# Designing a minibinder against a Streptomyces acyl carrier protein

Target, acyl carrier protein from Streptomyces: MGGLVRFHVAARSLNRRMQHPLRTRESLLIATDVVNQLLVQRFGVAASRVEDGAPLGSLGLDSLALEELRLLIEDRLDIDLDAVELTPRDTVGRLVTVVGREVVT

Starting binder: SDQEKIETLLYIIRATLDKGKLPMVAKLLDMFKDLIQNTEPDEASKQEVAAIRKEFAEKQAAAAQ

Predicted complex (target, then binder):
């Protein structure tokens, strides 16, 4: 039930009807990859716990970890997340969405 | 450890300052103030935060012109 698989199918359909849907799909896939890799590899979160609905605080990330995560995402993707407020109540899926928006822009 | 947290936060602040993101530096310095209420930084960390504060003030003044 991975969101990547469902998103790929939907993005292919949209790509035939819209001039730039590939950028939106690609940016979401990139954001998903980077966020998941950082949570698992840098913050020690078990891969099975990285689910779209999981609040970041439930994964053990305190406010310092969230600021470190922000910096690591910004550096990995060469984007600016200053306008994004990250809180422990934000879910993995919400984070991926807001990061993906910045990759497109 | 708490000293590792201090070092991590100072790294984040330094990186943010070097990018010129001054409002974010101010926010992170407030977090640093809270973090050190219960943990005394080592001498290297004290020197780094002093350097950061000096550079921050200089960049704020330059931005205000």

The structures and outcomes described here come from a computer model and, although plausible, have not been checked by experiment.

## The binder's first helix and the target's Leu64

The first variant changed leucine 9 to phenylalanine in the binder's first helix, and it was a far poorer predicted binder than the starting design. Leu9 had rested against the target's Leu64. With Phe9, the model could not place the binder reliably, so there were no new contacts to interpret. The ring may have been too bulky, and leucine stayed.

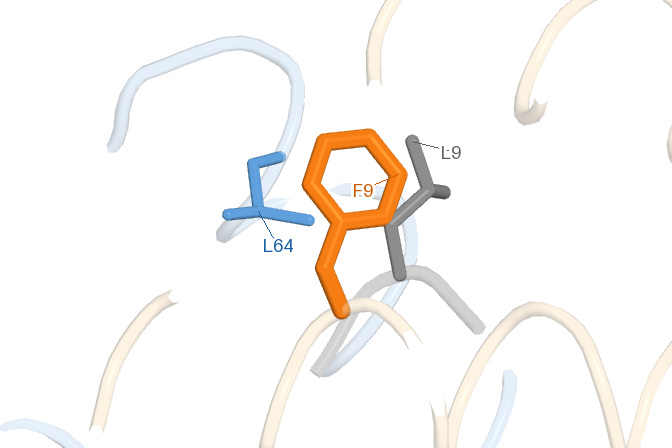
Leucine 9 to phenylalanine near Leu64, with the old side chain in gray, the new one in orange and target residues in blue. Only one of the repeated predictions is pictured each time, with dashes for its possible hydrogen bonds; some don't hold up in repeat predictions, and the text doesn't count them.

One turn earlier, changing lysine 5 to arginine made the modelled interaction stronger. Lys5 had only leaned on the target's Leu64, whereas Arg5 kept that contact and formed a salt bridge with the target's Asp62. Both side chains are positive, but arginine's longer reach and broad charged tip probably suited the gap better. This variant became the best design so far.

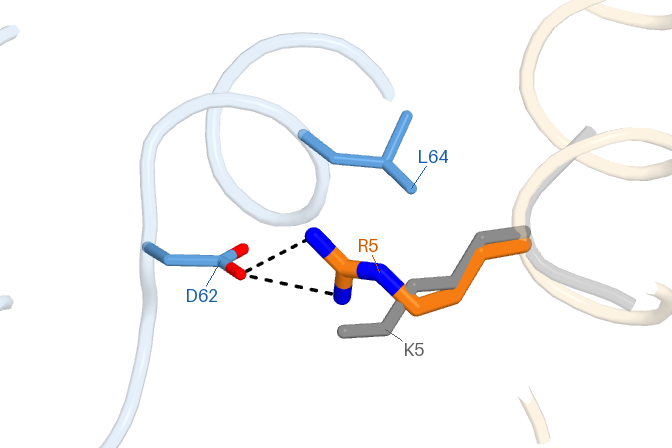
Lysine 5 to arginine, with the target's Asp62 and Leu64.

## The target surface around Glu67 and Glu74

Threonine 16 to tyrosine, farther along the first helix, gave a better predicted binder. Thr16 had made no lasting contact, but Tyr16 lay against the target's Leu71 and Glu74 and hydrogen-bonded to Glu74. A long ring with a polar tip seemed to suit this meeting of nonpolar and acidic surfaces. The binder's Lys19 lost its salt bridge to Glu74, and its Met24 left the target's Arg70. Tyr16 was carried forward with Arg5.

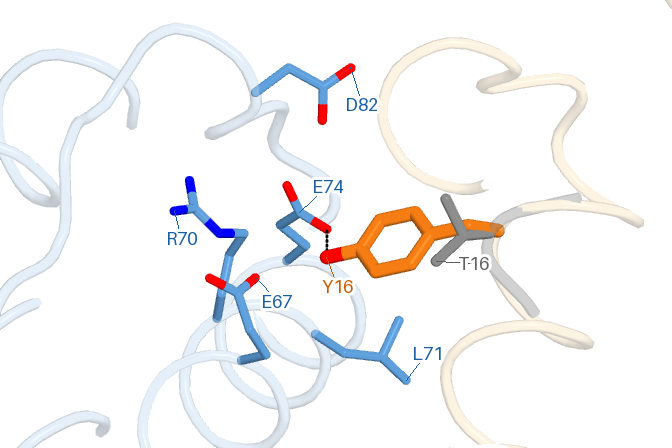
Threonine 16 to tyrosine, with the target's Glu67, Arg70, Leu71, Glu74 and Asp82.

In the second helix, lysine 27 to arginine left the ranking about the same. Either residue formed a salt bridge with the target's Glu67 while sitting near its like-charged Arg70, so the balance of attraction and repulsion probably changed little. Added contacts from the binder's Ile12 and Met24 brought no clear benefit, and Lys27 was retained.

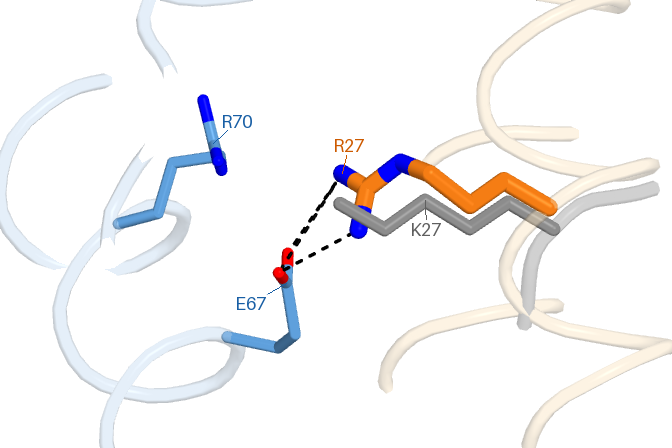
Lysine 27 to arginine, with the target's Glu67 and Arg70.

A turn later, methionine 31 to lysine left the binder about as likely to bind, by the model. Met31 had touched the target's Ser63 and Leu64, while Lys31 formed a salt bridge with Glu67 instead. The binder's Thr8 and Ile12 also gained contacts. The gains apparently just offset the lost packing, and methionine remained.

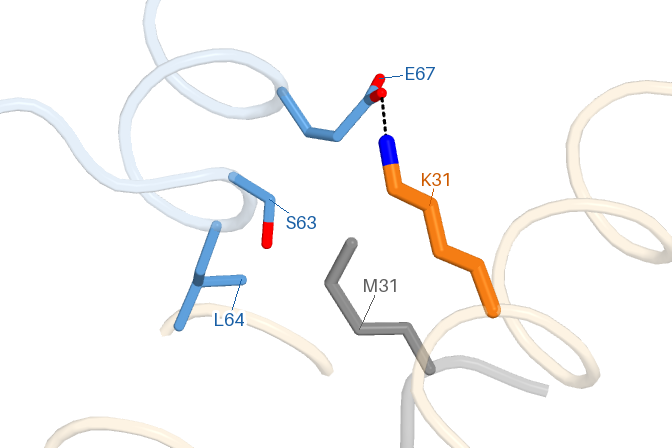
Methionine 31 to lysine, with the target's Ser63, Leu64 and Glu67.

Changing lysine 19 to arginine, at the end of the first helix, made no real difference to the modelled interaction. Lys19 had paired with the target's Asp75, and Arg19 reached both Asp75 and Glu74. However, the binder's Lys21 lost its own bridge to Glu74, suggesting that the acid had merely switched partners. The substitution was not kept.

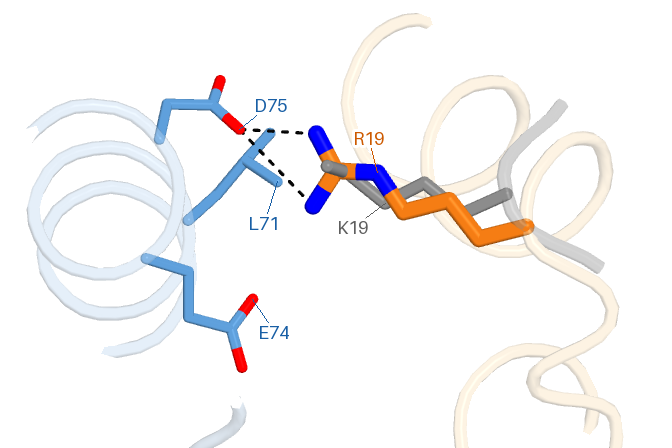
Lysine 19 to arginine, with the target's Leu71, Glu74 and Asp75.

Lysine 21 to asparagine, in the loop between the binder's helices, ranked far worse. Lys21 had formed salt bridges with the target's Glu74, Asp80 and Asp82, but the shorter, neutral Asn21 held none of them. The binder's Tyr16 also let go of Glu74, and its Lys19 of Asp75, despite new contacts from Thr8 and Tyr11. The lysine, which stayed, probably anchored this whole end of the interface.

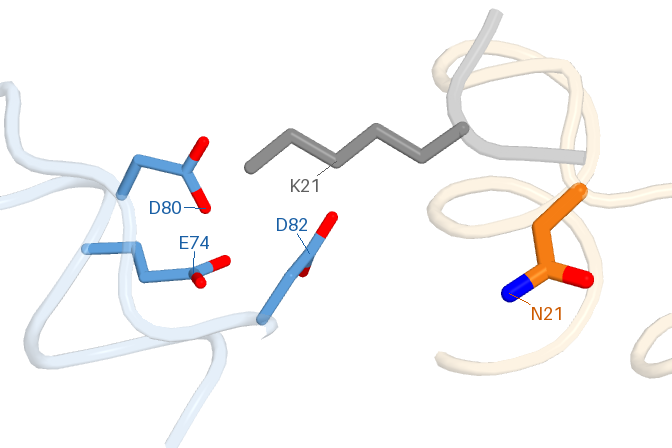
Lysine 21 to asparagine, with the target's Glu74, Asp80 and Asp82.

## The first helix near Asp62 and Leu71

With arginine 5 changed to valine, the modelled interaction got weaker. Val5 still touched the target's Leu64 but had no charge to offer Asp62, and the binder's Met31 lost contact with the target's Ser63. The missing salt bridge was the likeliest cause, and Arg5 remained.

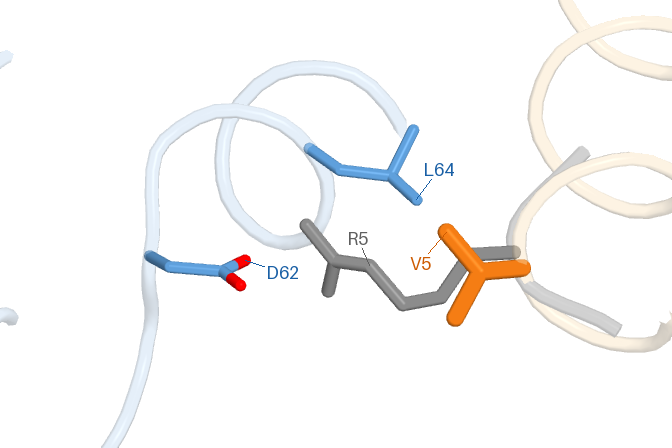
Arginine 5 to valine, with the target's Asp62 and Leu64.

Tyrosine 11 to valine, midway along the same helix, ranked about level with the best design so far. Tyr11 had lain against the target's Leu71, whereas the small Val11 made no steady contact. That packing appeared to contribute little, although with nothing gained, tyrosine was kept.

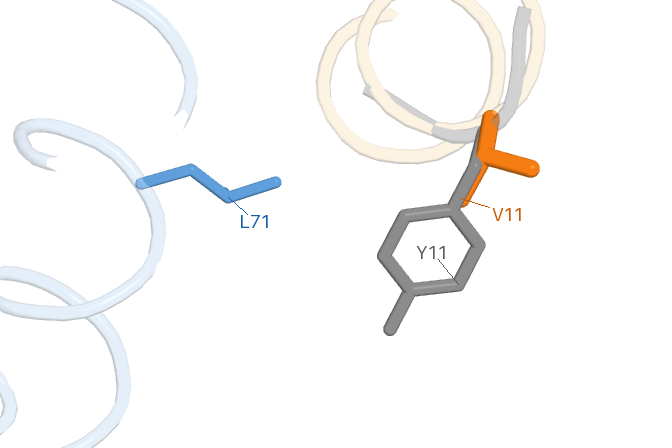
Tyrosine 11 to valine, with the target's Leu71.

Arginine 5 to tyrosine produced a poorer predicted binder and was set aside. The ring maintained contact with the target's Leu64, which the binder's Thr8 now touched and its Met31 no longer did. The salt bridge to Asp62 was gone, and a large side chain with a neutral hydroxyl did not seem able to replace it.

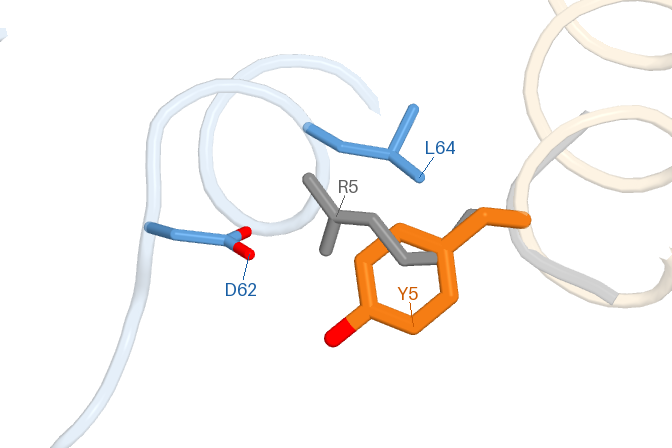
Arginine 5 to tyrosine, with the target's Asp62 and Leu64.

After the substitution of tyrosine 11 to arginine, the design was neither more nor less likely to bind, by the model. Arg11 gave up the contact with the target's Leu71 and found no steady partner. Positive charge apparently offered little without an acid to pair with, and Tyr11 stayed.

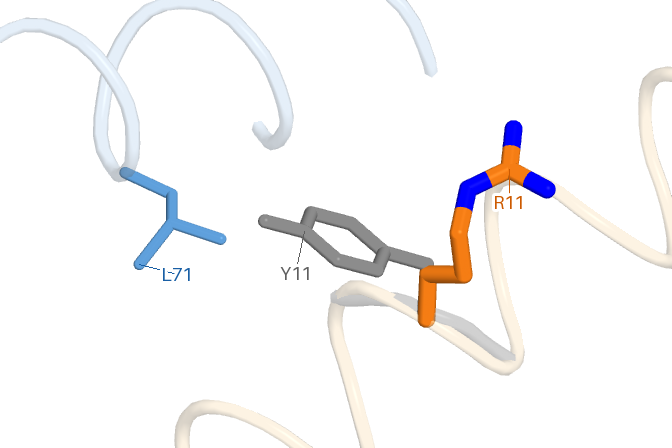
Tyrosine 11 to arginine, with the target's Leu71.

## The binder's helices against Leu64, Glu67 and Leu71

In the second helix, leucine 28 to tyrosine made the modelled interaction far weaker. Leu28 had sat against the target's Glu67, and Tyr28 touched Leu64 as well. The binder's Thr8 gained contacts, including a hydrogen bond to the target's Glu68, but Arg5 came off Leu64 and Tyr16 lost its packing and hydrogen bond with Glu74. The larger ring probably shifted the binder out of a better fit, and leucine was retained.

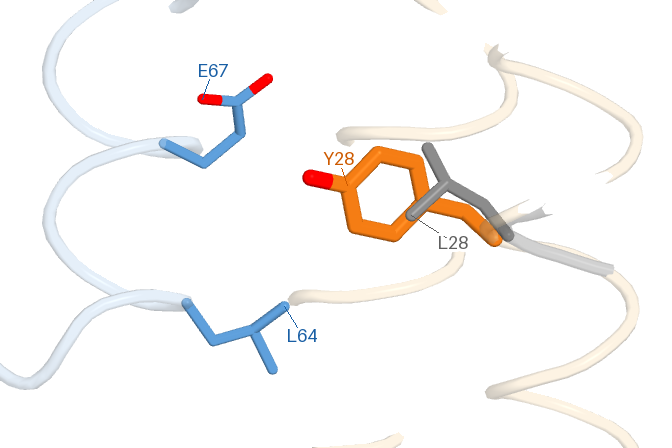
Leucine 28 to tyrosine, with the old binder laid onto the new pose and the target's Leu64 and Glu67 drawn.

Back in the first helix, arginine 5 to leucine ranked worse and was dropped. Leu5 preserved the contact with the target's Leu64, and the only interaction lost was the salt bridge to Asp62. Together with valine and tyrosine, this pointed to the charge pair as the main value of Arg5.

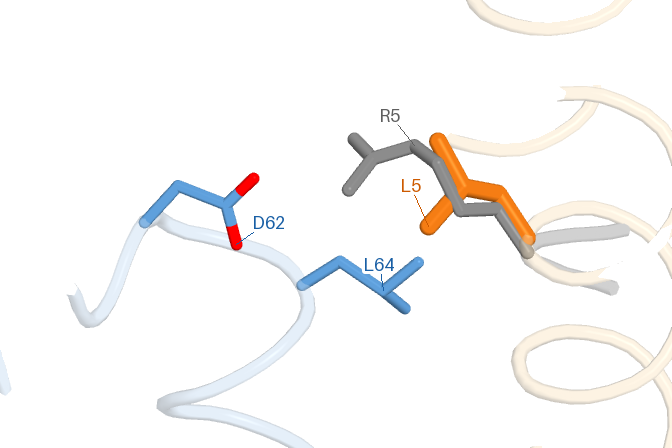
Arginine 5 to leucine, with the target's Asp62 and Leu64.

Tyrosine 16 to histidine made the design less likely to bind, by the model. Where Tyr16 had covered the target's Leu71 and hydrogen-bonded to Glu74, His16 only grazed those residues and Asp82. Its smaller ring probably fell short of the surface, so tyrosine stayed.

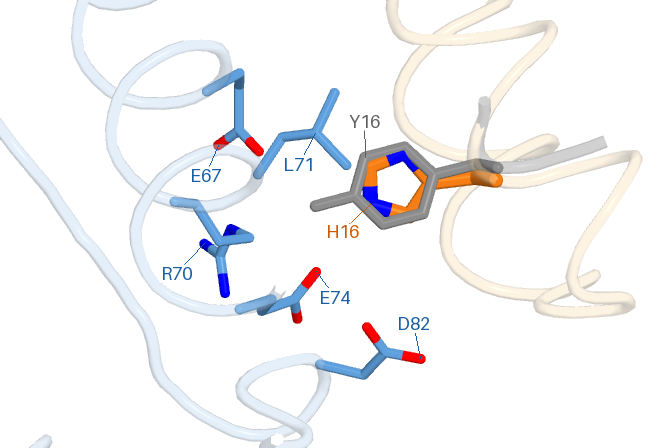
Tyrosine 16 to histidine, with the target's Glu67, Arg70, Leu71, Glu74 and Asp82.

Leucine 9 to phenylalanine, now tried alongside Arg5 and Tyr16, gave a much poorer predicted binder and was discarded. Phe9 touched the target's Leu64 as leucine had, while the binder's Met31 moved from Leu64 to Glu67. These modest changes did not explain so large a drop, though crowding by the ring remained a possibility.

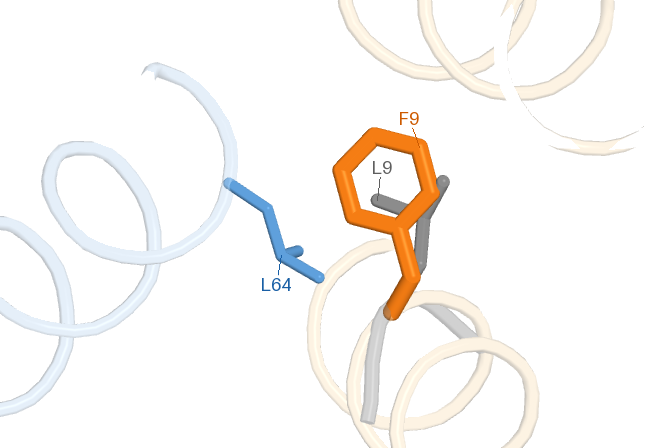
Leucine 9 to phenylalanine, with the target's Leu64.

Removing a hydroxyl, by changing tyrosine 11 to phenylalanine, left the ranking essentially unchanged. Phe11 only brushed the target's Leu71, against which Tyr11 had rested. As with valine and arginine, loosening this contact seemed to cost little, and the substitution was not adopted.

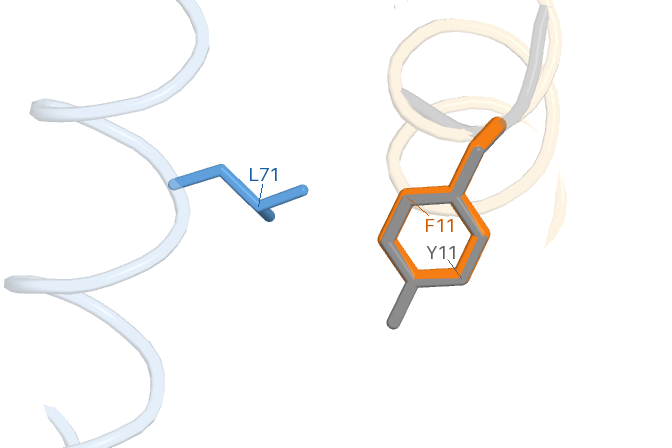
Tyrosine 11 to phenylalanine, with the target's Leu71.

Leucine 9 to valine yielded about as good a predicted binder as the best design so far. Val9 still reached the target's Leu64. The binder's Thr8, Ile12 and Met24 gained contacts, while Met31 left Ser63 and Leu64, and Lys21 lost its bridge to Glu74. The position thus seemed to tolerate a smaller side chain much better than a larger one. Leu9 was kept.

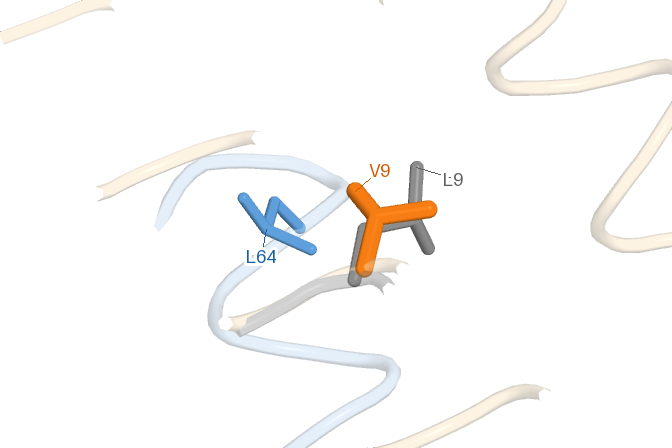
Leucine 9 to valine, with the target's Leu64.

## The interface as a whole

The best design overall carried two substitutions, lysine 5 to arginine and threonine 16 to tyrosine. It ranked far better than the start, and its interface was predicted with confidence.

Final binder: SDQERIETLLYIIRAYLDKGKLPMVAKLLDMFKDLIQNTEPDEASKQEVAAIRKEFAEKQAAAAQ

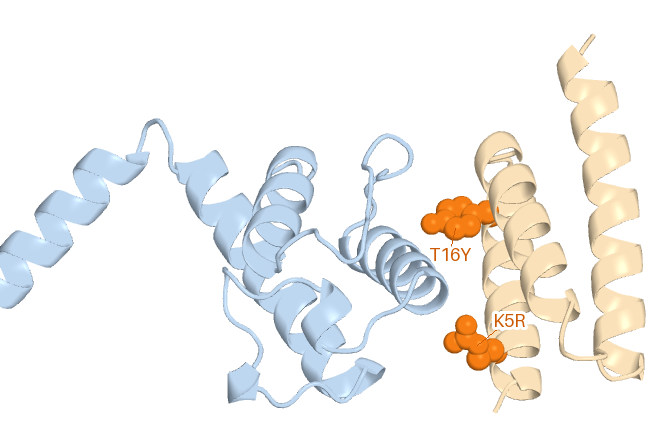
The final complex, with the target in pale blue, the binder in pale orange and the substituted side chains, Arg5 and Tyr16, as orange spheres.

The predictions favored a binder that covered the target's Leu64 and Leu71 and placed positive charges against the acids on either side. At one end, binder position 5 did best with an arginine reaching the target's Asp62. At the other, the model favored Lys21 among the target's Glu74, Asp80 and Asp82, and Tyr16 spanning Leu71 and Glu74. Between them, it preferred aliphatic side chains: leucine or valine at binder position 9 and leucine at 28. The binder's Ile12 and Ala15 also lay against Leu71, but were never varied.

Binder position 11 accepted every replacement tried, 19 and 27 took lysine or arginine, and 31 took methionine or lysine. The predictions argued against aromatic rings at 9 and 28, shorter side chains at 16, and neutral residues at 5 and 21. An added contact was not enough to improve the ranking, and often came at the expense of another.